# Fitting a helical minibinder to a helix-turn-helix protein

The binder covers a surface of helices, strands and loops, where tyrosines, isoleucines and leucines lie among lysines and arginines. This surface belongs to a helix-turn-helix type 11 domain-containing protein from Bacillota, and the 75-residue minibinder meets it with two helices.

Target sequence: MPKKDNLNKCLLEDVSKIKFKGIYVPNLYVFDKDLNSNMKLILSLLLYINKYYENRIIKVKYLSSLLAITETTVSRELKKLEELGYIKSELAAHKNITLGKRYYLQVKPI

Starting binder sequence: GLLARRRRRREELEELLEAFIALMFREDLAIRRAAREAERRGKSAGELRREIERIERAYDGRMDHIAARMKAVLS

Predicted complex (target, then binder):
């Protein structure tokens, strides 16, 4: 039970500390010739979000809104990123009810 | 002046983005709590699905409103 209590406290503290001055695009992504601009932005946003809470469920709609990129384009770039090995996705489910997708960064700065 | 107006627009955008991200996190928390409650109380899959849909509708409306305001600030 301590893990459940710590999770709630941690998530609340993370939310209260949100200050959005911009996202950092690391050199690892900037200079990667296999990534187009949308892929670089998507990876950088995922890295930023994971700073507060790893393995969270992230909807394409939210990435689309934050980056001002259409949902169709975000979905296509996420598929390419997974095919290229930069991310892995996992369906989150409870009792066979899909809750959404988690994205695990496979290529990230230390 | 012009610089002051640009500073206010930037500050408004930053506040809206922070609110959007905070709502995104709160929705995730609410869904996780609903799943835990369903497990604890033995709720059916259908009951959990309906609760999740209710949560999503509540947050989607608020987040859509913030997204529209961000577009207005930038236009």
């Amino acid at each position: 039970m301590p893990k459940k209590d710590n999770l709630n406290k941690c998530l609340l503290e993370d939310v209260s500390k949100i200050k959005f001055k911009g996202i950092y695009v690391p050199n690892l992504y900037v200079f990667d010739k296999d990534l187009n601009s949308n892929m670089k932005l998507i990876l950088s946003l995922l890295l930023y979000i994971n700073k507060y809470y790893e393995n969270r469920i992230i909807k394409v709609k939210y990435l689309s809104s934050l980056l001002a990129i259409t949902e169709t384009t975000v979905s296509r770039e996420l598929k390419k990123l997974e095919e290229l090995g930069y991310i892995k996705s996992e369906l989150a489910a409870h009792k066979n009810i899909t809750l959404g997708k988690r994205y695990y960064l496979q290529v990230k700065p230390i | 002046g012009l610089l002051a107006r640009r500073r206010r627009r930037r500050e408004e955008l930053e506040e809206l983005l922070e609110a959007f991200i905070a709502l995104m996190f709160r929705e995730d928390l609410a869904i996780r709590r609903a799943a835990r409650e369903a497990e604890r109380r033995g709720k059916s899959a259908g009951e959990l699905r309906r609760e999740i849909e209710r949560i999503e509708r509540a947050y989607d409306g608020r987040m859509d409103h913030i997204a529209a305001r961000m577009k207005a600030v930038l236009s």

All structures and outcomes here are computed predictions, untested by experiment. Each trial edits the running best and is compared with it.

## The middle and flanks of helix 1

Trial 1 makes F25V and D28E, midway along helix 1. Binder F25 rests against target V15, I49, Y52 and R56, while binder D28 forms a salt bridge with that same arginine. The design scores above the start and becomes the running best.

The binder shifts, setting V25 against target Y53 and R56. Its E28 now pairs with both target R56 and R102 and hydrogen bonds to the backbone of I57. Glutamate's extra methylene plausibly supplies the reach, though this trial cannot separate the two edits.

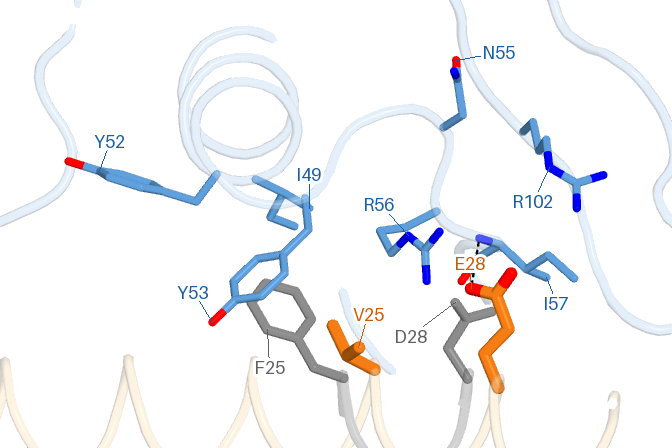
F25V and D28E near target Y53, R56, I57 and R102, with old side chains in gray, new ones in orange and target residues in blue. Each close-up shows one of several predicted models, with close polar atoms joined by dashes; the text counts only contacts that most of the models share.

Trial 2 makes E14Q and E39D on opposite flanks of the interface. Binder E14 lies against target K21, and binder E39 pairs with target K95. The result scores above the running best, so both edits carry forward. Q14 hydrogen bonds to target Y48 and the backbone of target F20 and G22, while D39 keeps the salt bridge and adds a hydrogen bond to target H94. An amide can donate hydrogen bonds where a carboxylate cannot, which may suit this loop, but either edit could be responsible.

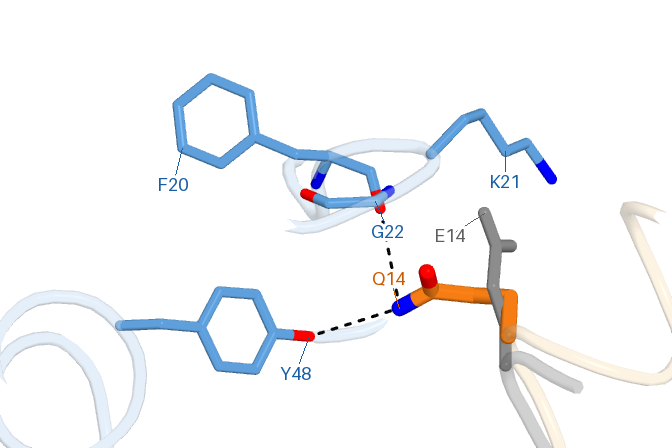
E14Q beside target F20, K21, G22 and Y48.

Trial 3 combines E27M and E28D. Binder E27 pairs with target K59 and hydrogen bonds to Y62, while binder E28 spans the two target arginines. This design scores far below the running best and is set aside. M27 merely leans on target Y62, and D28 touches target R56 and I57 without a salt bridge. Removing one acid and shortening the other probably leaves this positive patch poorly matched.

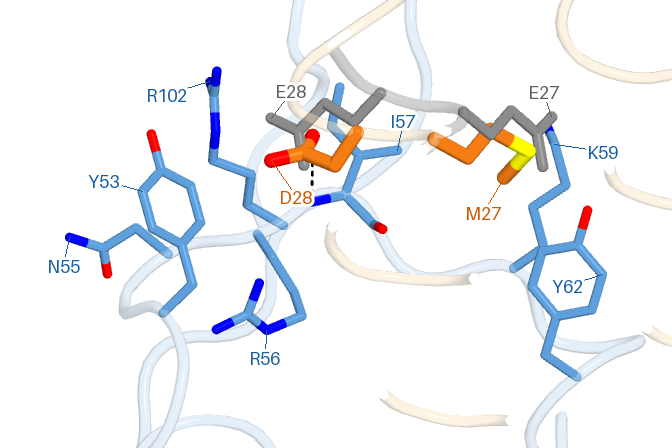
E27M and E28D among target R56, I57, K59, Y62 and R102.

## The end of helix 2 and the length of helix 1

Trial 4 makes M70R near the end of helix 2, where the methionine touches target L66. It scores above the running best and is kept. R70 hydrogen bonds to both the side chain and the backbone of target S65, suggesting that a long donor serves this spot better than a nonpolar contact does.

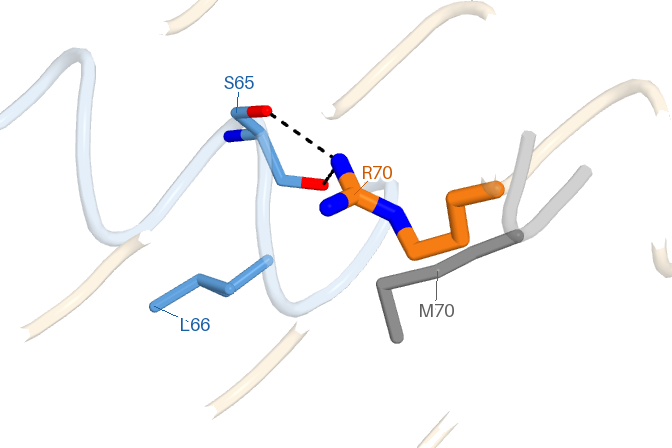
M70R next to target S65 and L66.

Trial 5 makes E15F, at a helix 1 position with no lasting target contact. The design scores about level with the running best and is not adopted. The phenylalanine finds no steady partner either, which probably explains why so different a side chain matters so little.

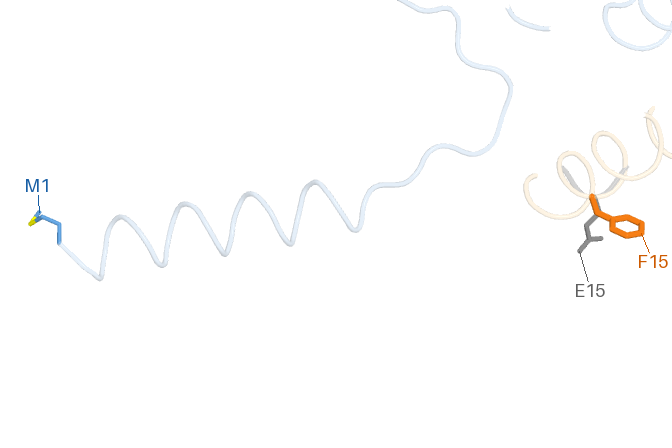
E15F, shown with target M1.

Trial 6 pairs R10M with V25F. Binder R10 has no regular partner on the target, while V25 sits against target Y53 and R56. There is little change, and the running best stands. M10 remains unengaged, and F25 touches the same two residues as the valine. Since phenylalanine returns at no evident cost, D28E looks the likelier source of the gain in trial 1.

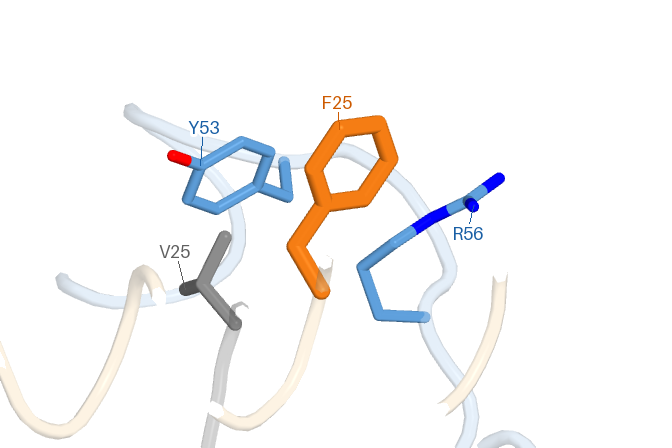
V25F against target Y53 and R56.

## The target's Y62 helix and H94 strand

Trial 7 makes E15L and D60T. Binder E15 is free of steady contacts, whereas D60, on helix 2, forms a salt bridge with target K61. The pair scores about the same as the running best and is left behind. L15 engages nothing, and T60 hydrogen bonds to target K61, so one polar contact may stand in for another.

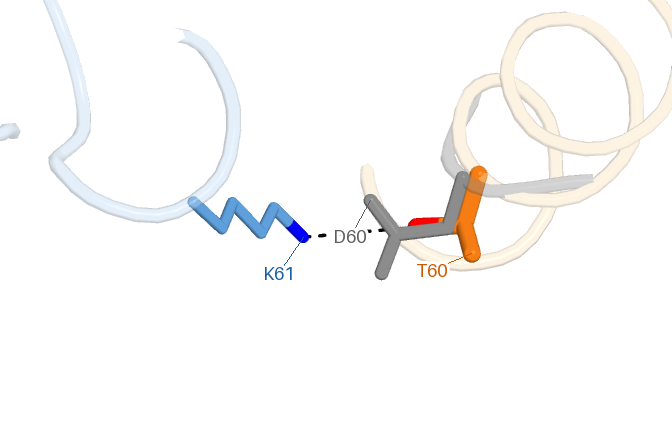
D60T beside target K61.

Trial 8 introduces F20L and A35G on helix 1. Binder F20 covers target Y62, S65 and L66, and binder A35 touches target H94. The outcome is essentially unchanged, and neither edit is kept. L20 covers the same residues, while the G35 backbone hydrogen bonds to target H94. Elsewhere, new packing may offset the loss of the salt bridges to target K59 and R102 from binder E27 and E28.

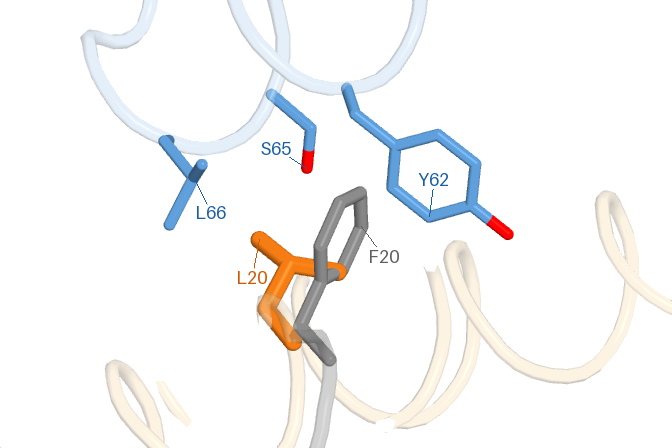
F20L over target Y62, S65 and L66.

Trial 9 makes A35L and I52W. Binder A35 lies against target H94, and I52, on helix 2, only grazes target I97 and L99. The design scores on a par with the running best, which stays. L35 still meets the histidine, and W52 settles more fully on target I97 and L99. This region seems to accept extra bulk without rewarding it.

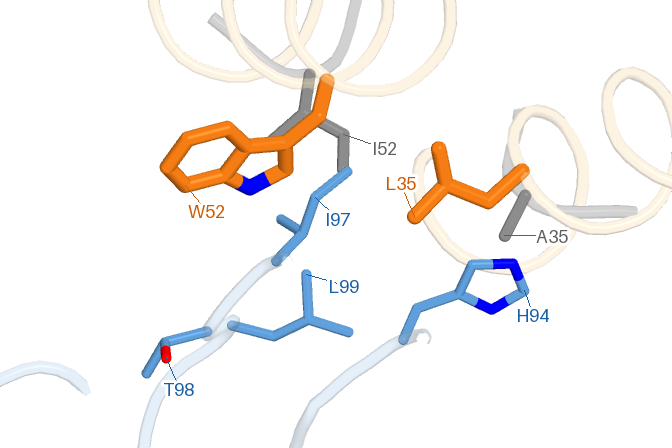
A35L and I52W near target H94, I97 and L99.

Trial 10 makes M63Q on helix 2, where the methionine presses against target Y62. It scores below the running best and is dropped. Q63 touches the same tyrosine, so the contacts alone do not explain the result. One possibility is that a polar amide is costlier than methionine to shield from water against an aromatic ring.

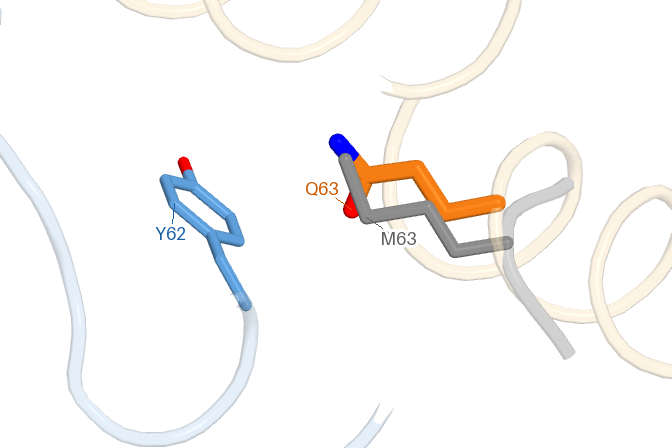
M63Q beside target Y62.

## The central basic patch and the edges of the interface

Trial 11 combines R8M and E28R. Binder R8 makes no stable target contact, while E28 holds target R56, R102 and the I57 backbone. The design scores far below the running best and is discarded. M8 stays unengaged, but the binder shifts, and R28 lies near the like charge of target K59. Placing a cation in this positive patch probably costs more than its new contacts with target Y53, Y62 and the L99 backbone return.

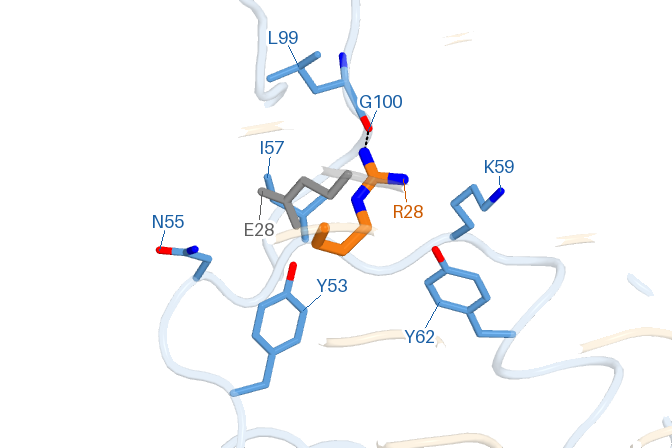
E28R among target Y53, K59, Y62 and L99.

Trial 12 makes E15M, replacing a glutamate that has no consistent target partner. It scores much like the running best and is not retained. Methionine also finds nothing to hold, as expected if this position lies outside the interface.

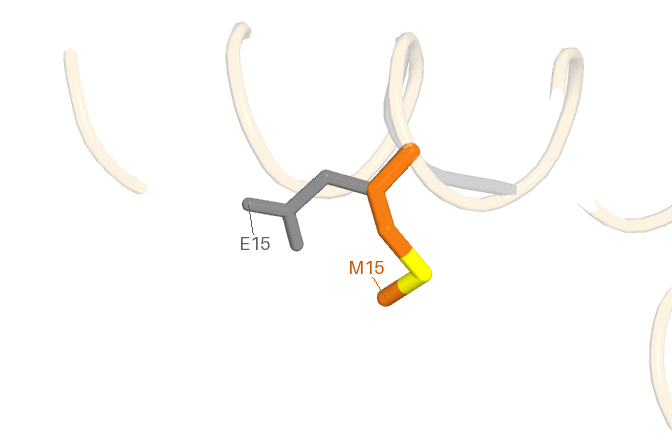
E15M, with the old binder laid onto the new pose and no target residue near enough to draw.

Trial 13 makes E28Y and R49I. Binder E28 bridges the target arginines, and R49, on helix 2, brushes target N96 and I97. Together the edits score far below the running best, and neither carries forward. In a shifted pose, Y28 rests on target Y53 and I57, and binder I49 on target I97. Binder I21 also loses target I49 and Y53. The likely problem is that a neutral ring cannot replace glutamate's salt bridges, although R49I may contribute.

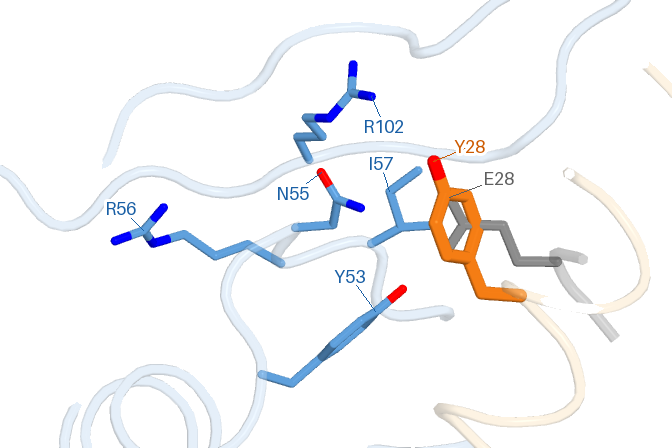
E28Y near target Y53, R56, I57 and R102.

Trial 14 makes E11R, reversing a charge early in helix 1 that has no persistent target contact. The design scores roughly even with the running best and is not taken up. R11 gains no steady partner, so charge here appears to matter little.

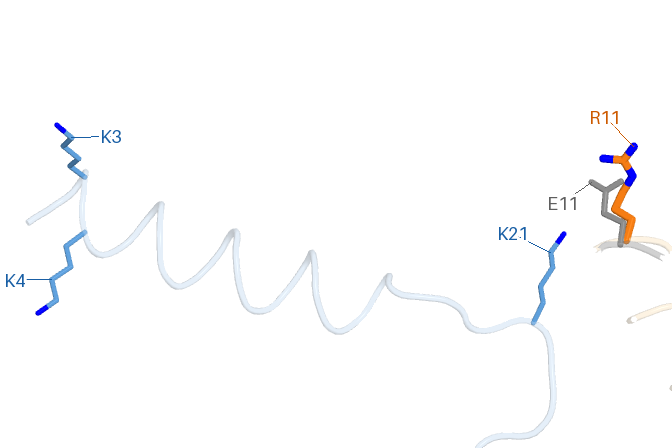
E11R, shown with target K3, K4 and K21.

Trial 15 makes R70Y, replacing the arginine that hydrogen bonds to target S65. The result scores far below the running best, so arginine stays. Y70 only skims target L66, the serine bonds disappear, and binder L17 and I21 each lose some packing. Methionine also lacks those bonds, so the size of the drop may additionally reflect a poor fit for the rigid ring.

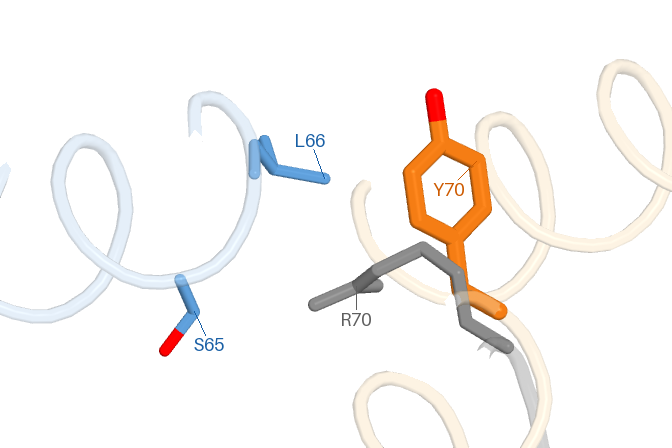
R70Y next to target S65 and L66.

Trial 16 pairs E15S with E28R. Binder E15 has no steady partner, while E28 engages target R56, I57 and R102. This design scores far below the running best and is set aside. S15 makes no lasting contact. The binder shifts, and R28 hydrogen bonds to target Y62 and the L99 backbone but again sits near target K59. The shared edit in trials 11 and 16 points to charge reversal at binder position 28 as the cause.

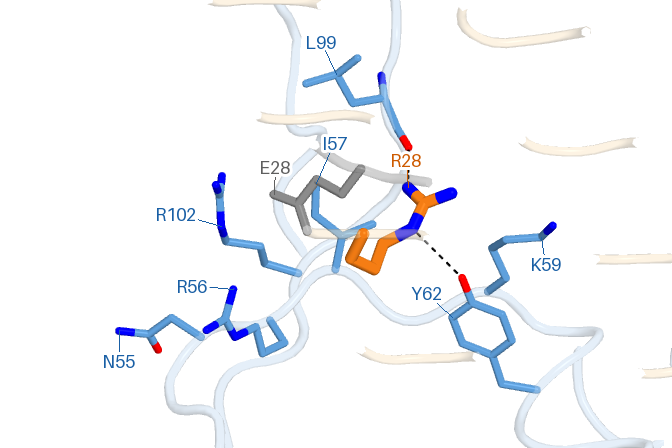
E28R among target R56, I57, K59, Y62, L99 and R102.

## The whole interface

The best design comes from trial 4 and carries E14Q, F25V, D28E, E39D and M70R. It scores far above the start, and its interface is predicted with confidence.

Final binder sequence: GLLARRRRRREELQELLEAFIALMVREELAIRRAAREADRRGKSAGELRREIERIERAYDGRMDHIAARRKAVLS

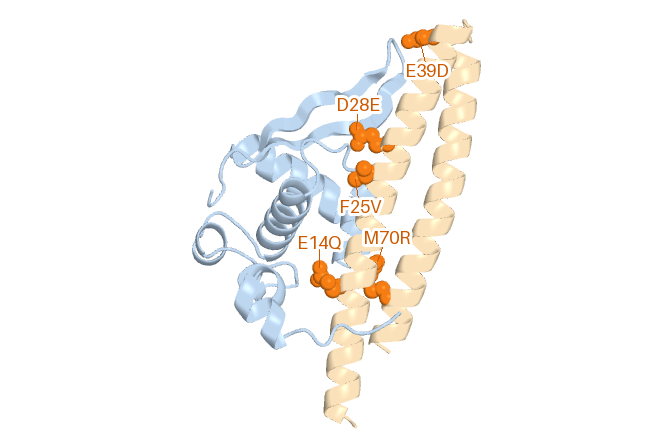
The final complex, with the target in pale blue, the binder in pale orange and the side chains that differ from the start as orange spheres.

The predictions favor a binder that meets this target's positive center with acids of sufficient reach. Glutamate at binder position 28 is the clearest case, engaging target R56, R102 and the I57 backbone, with binder E27 alongside at target K59 and Y62. Next to these acids, binder L17, F20, I21, M24 and M63 form a nonpolar face over target Y48, I49, Y53, Y62 and L66.

At the edges, the predictions favor hydrogen bonding: arginine at binder position 70 for target S65 and, tested only as a pair, glutamine at 14 and aspartate at 39. Binder positions 20, 25, 35, 52 and 60 appear to tolerate the alternatives tried, while edits at 10, 11 and 15 bring no evident gain. The changes to avoid are a shorter, aromatic or positive side chain at 28, glutamine in place of methionine at 63, and tyrosine at 70.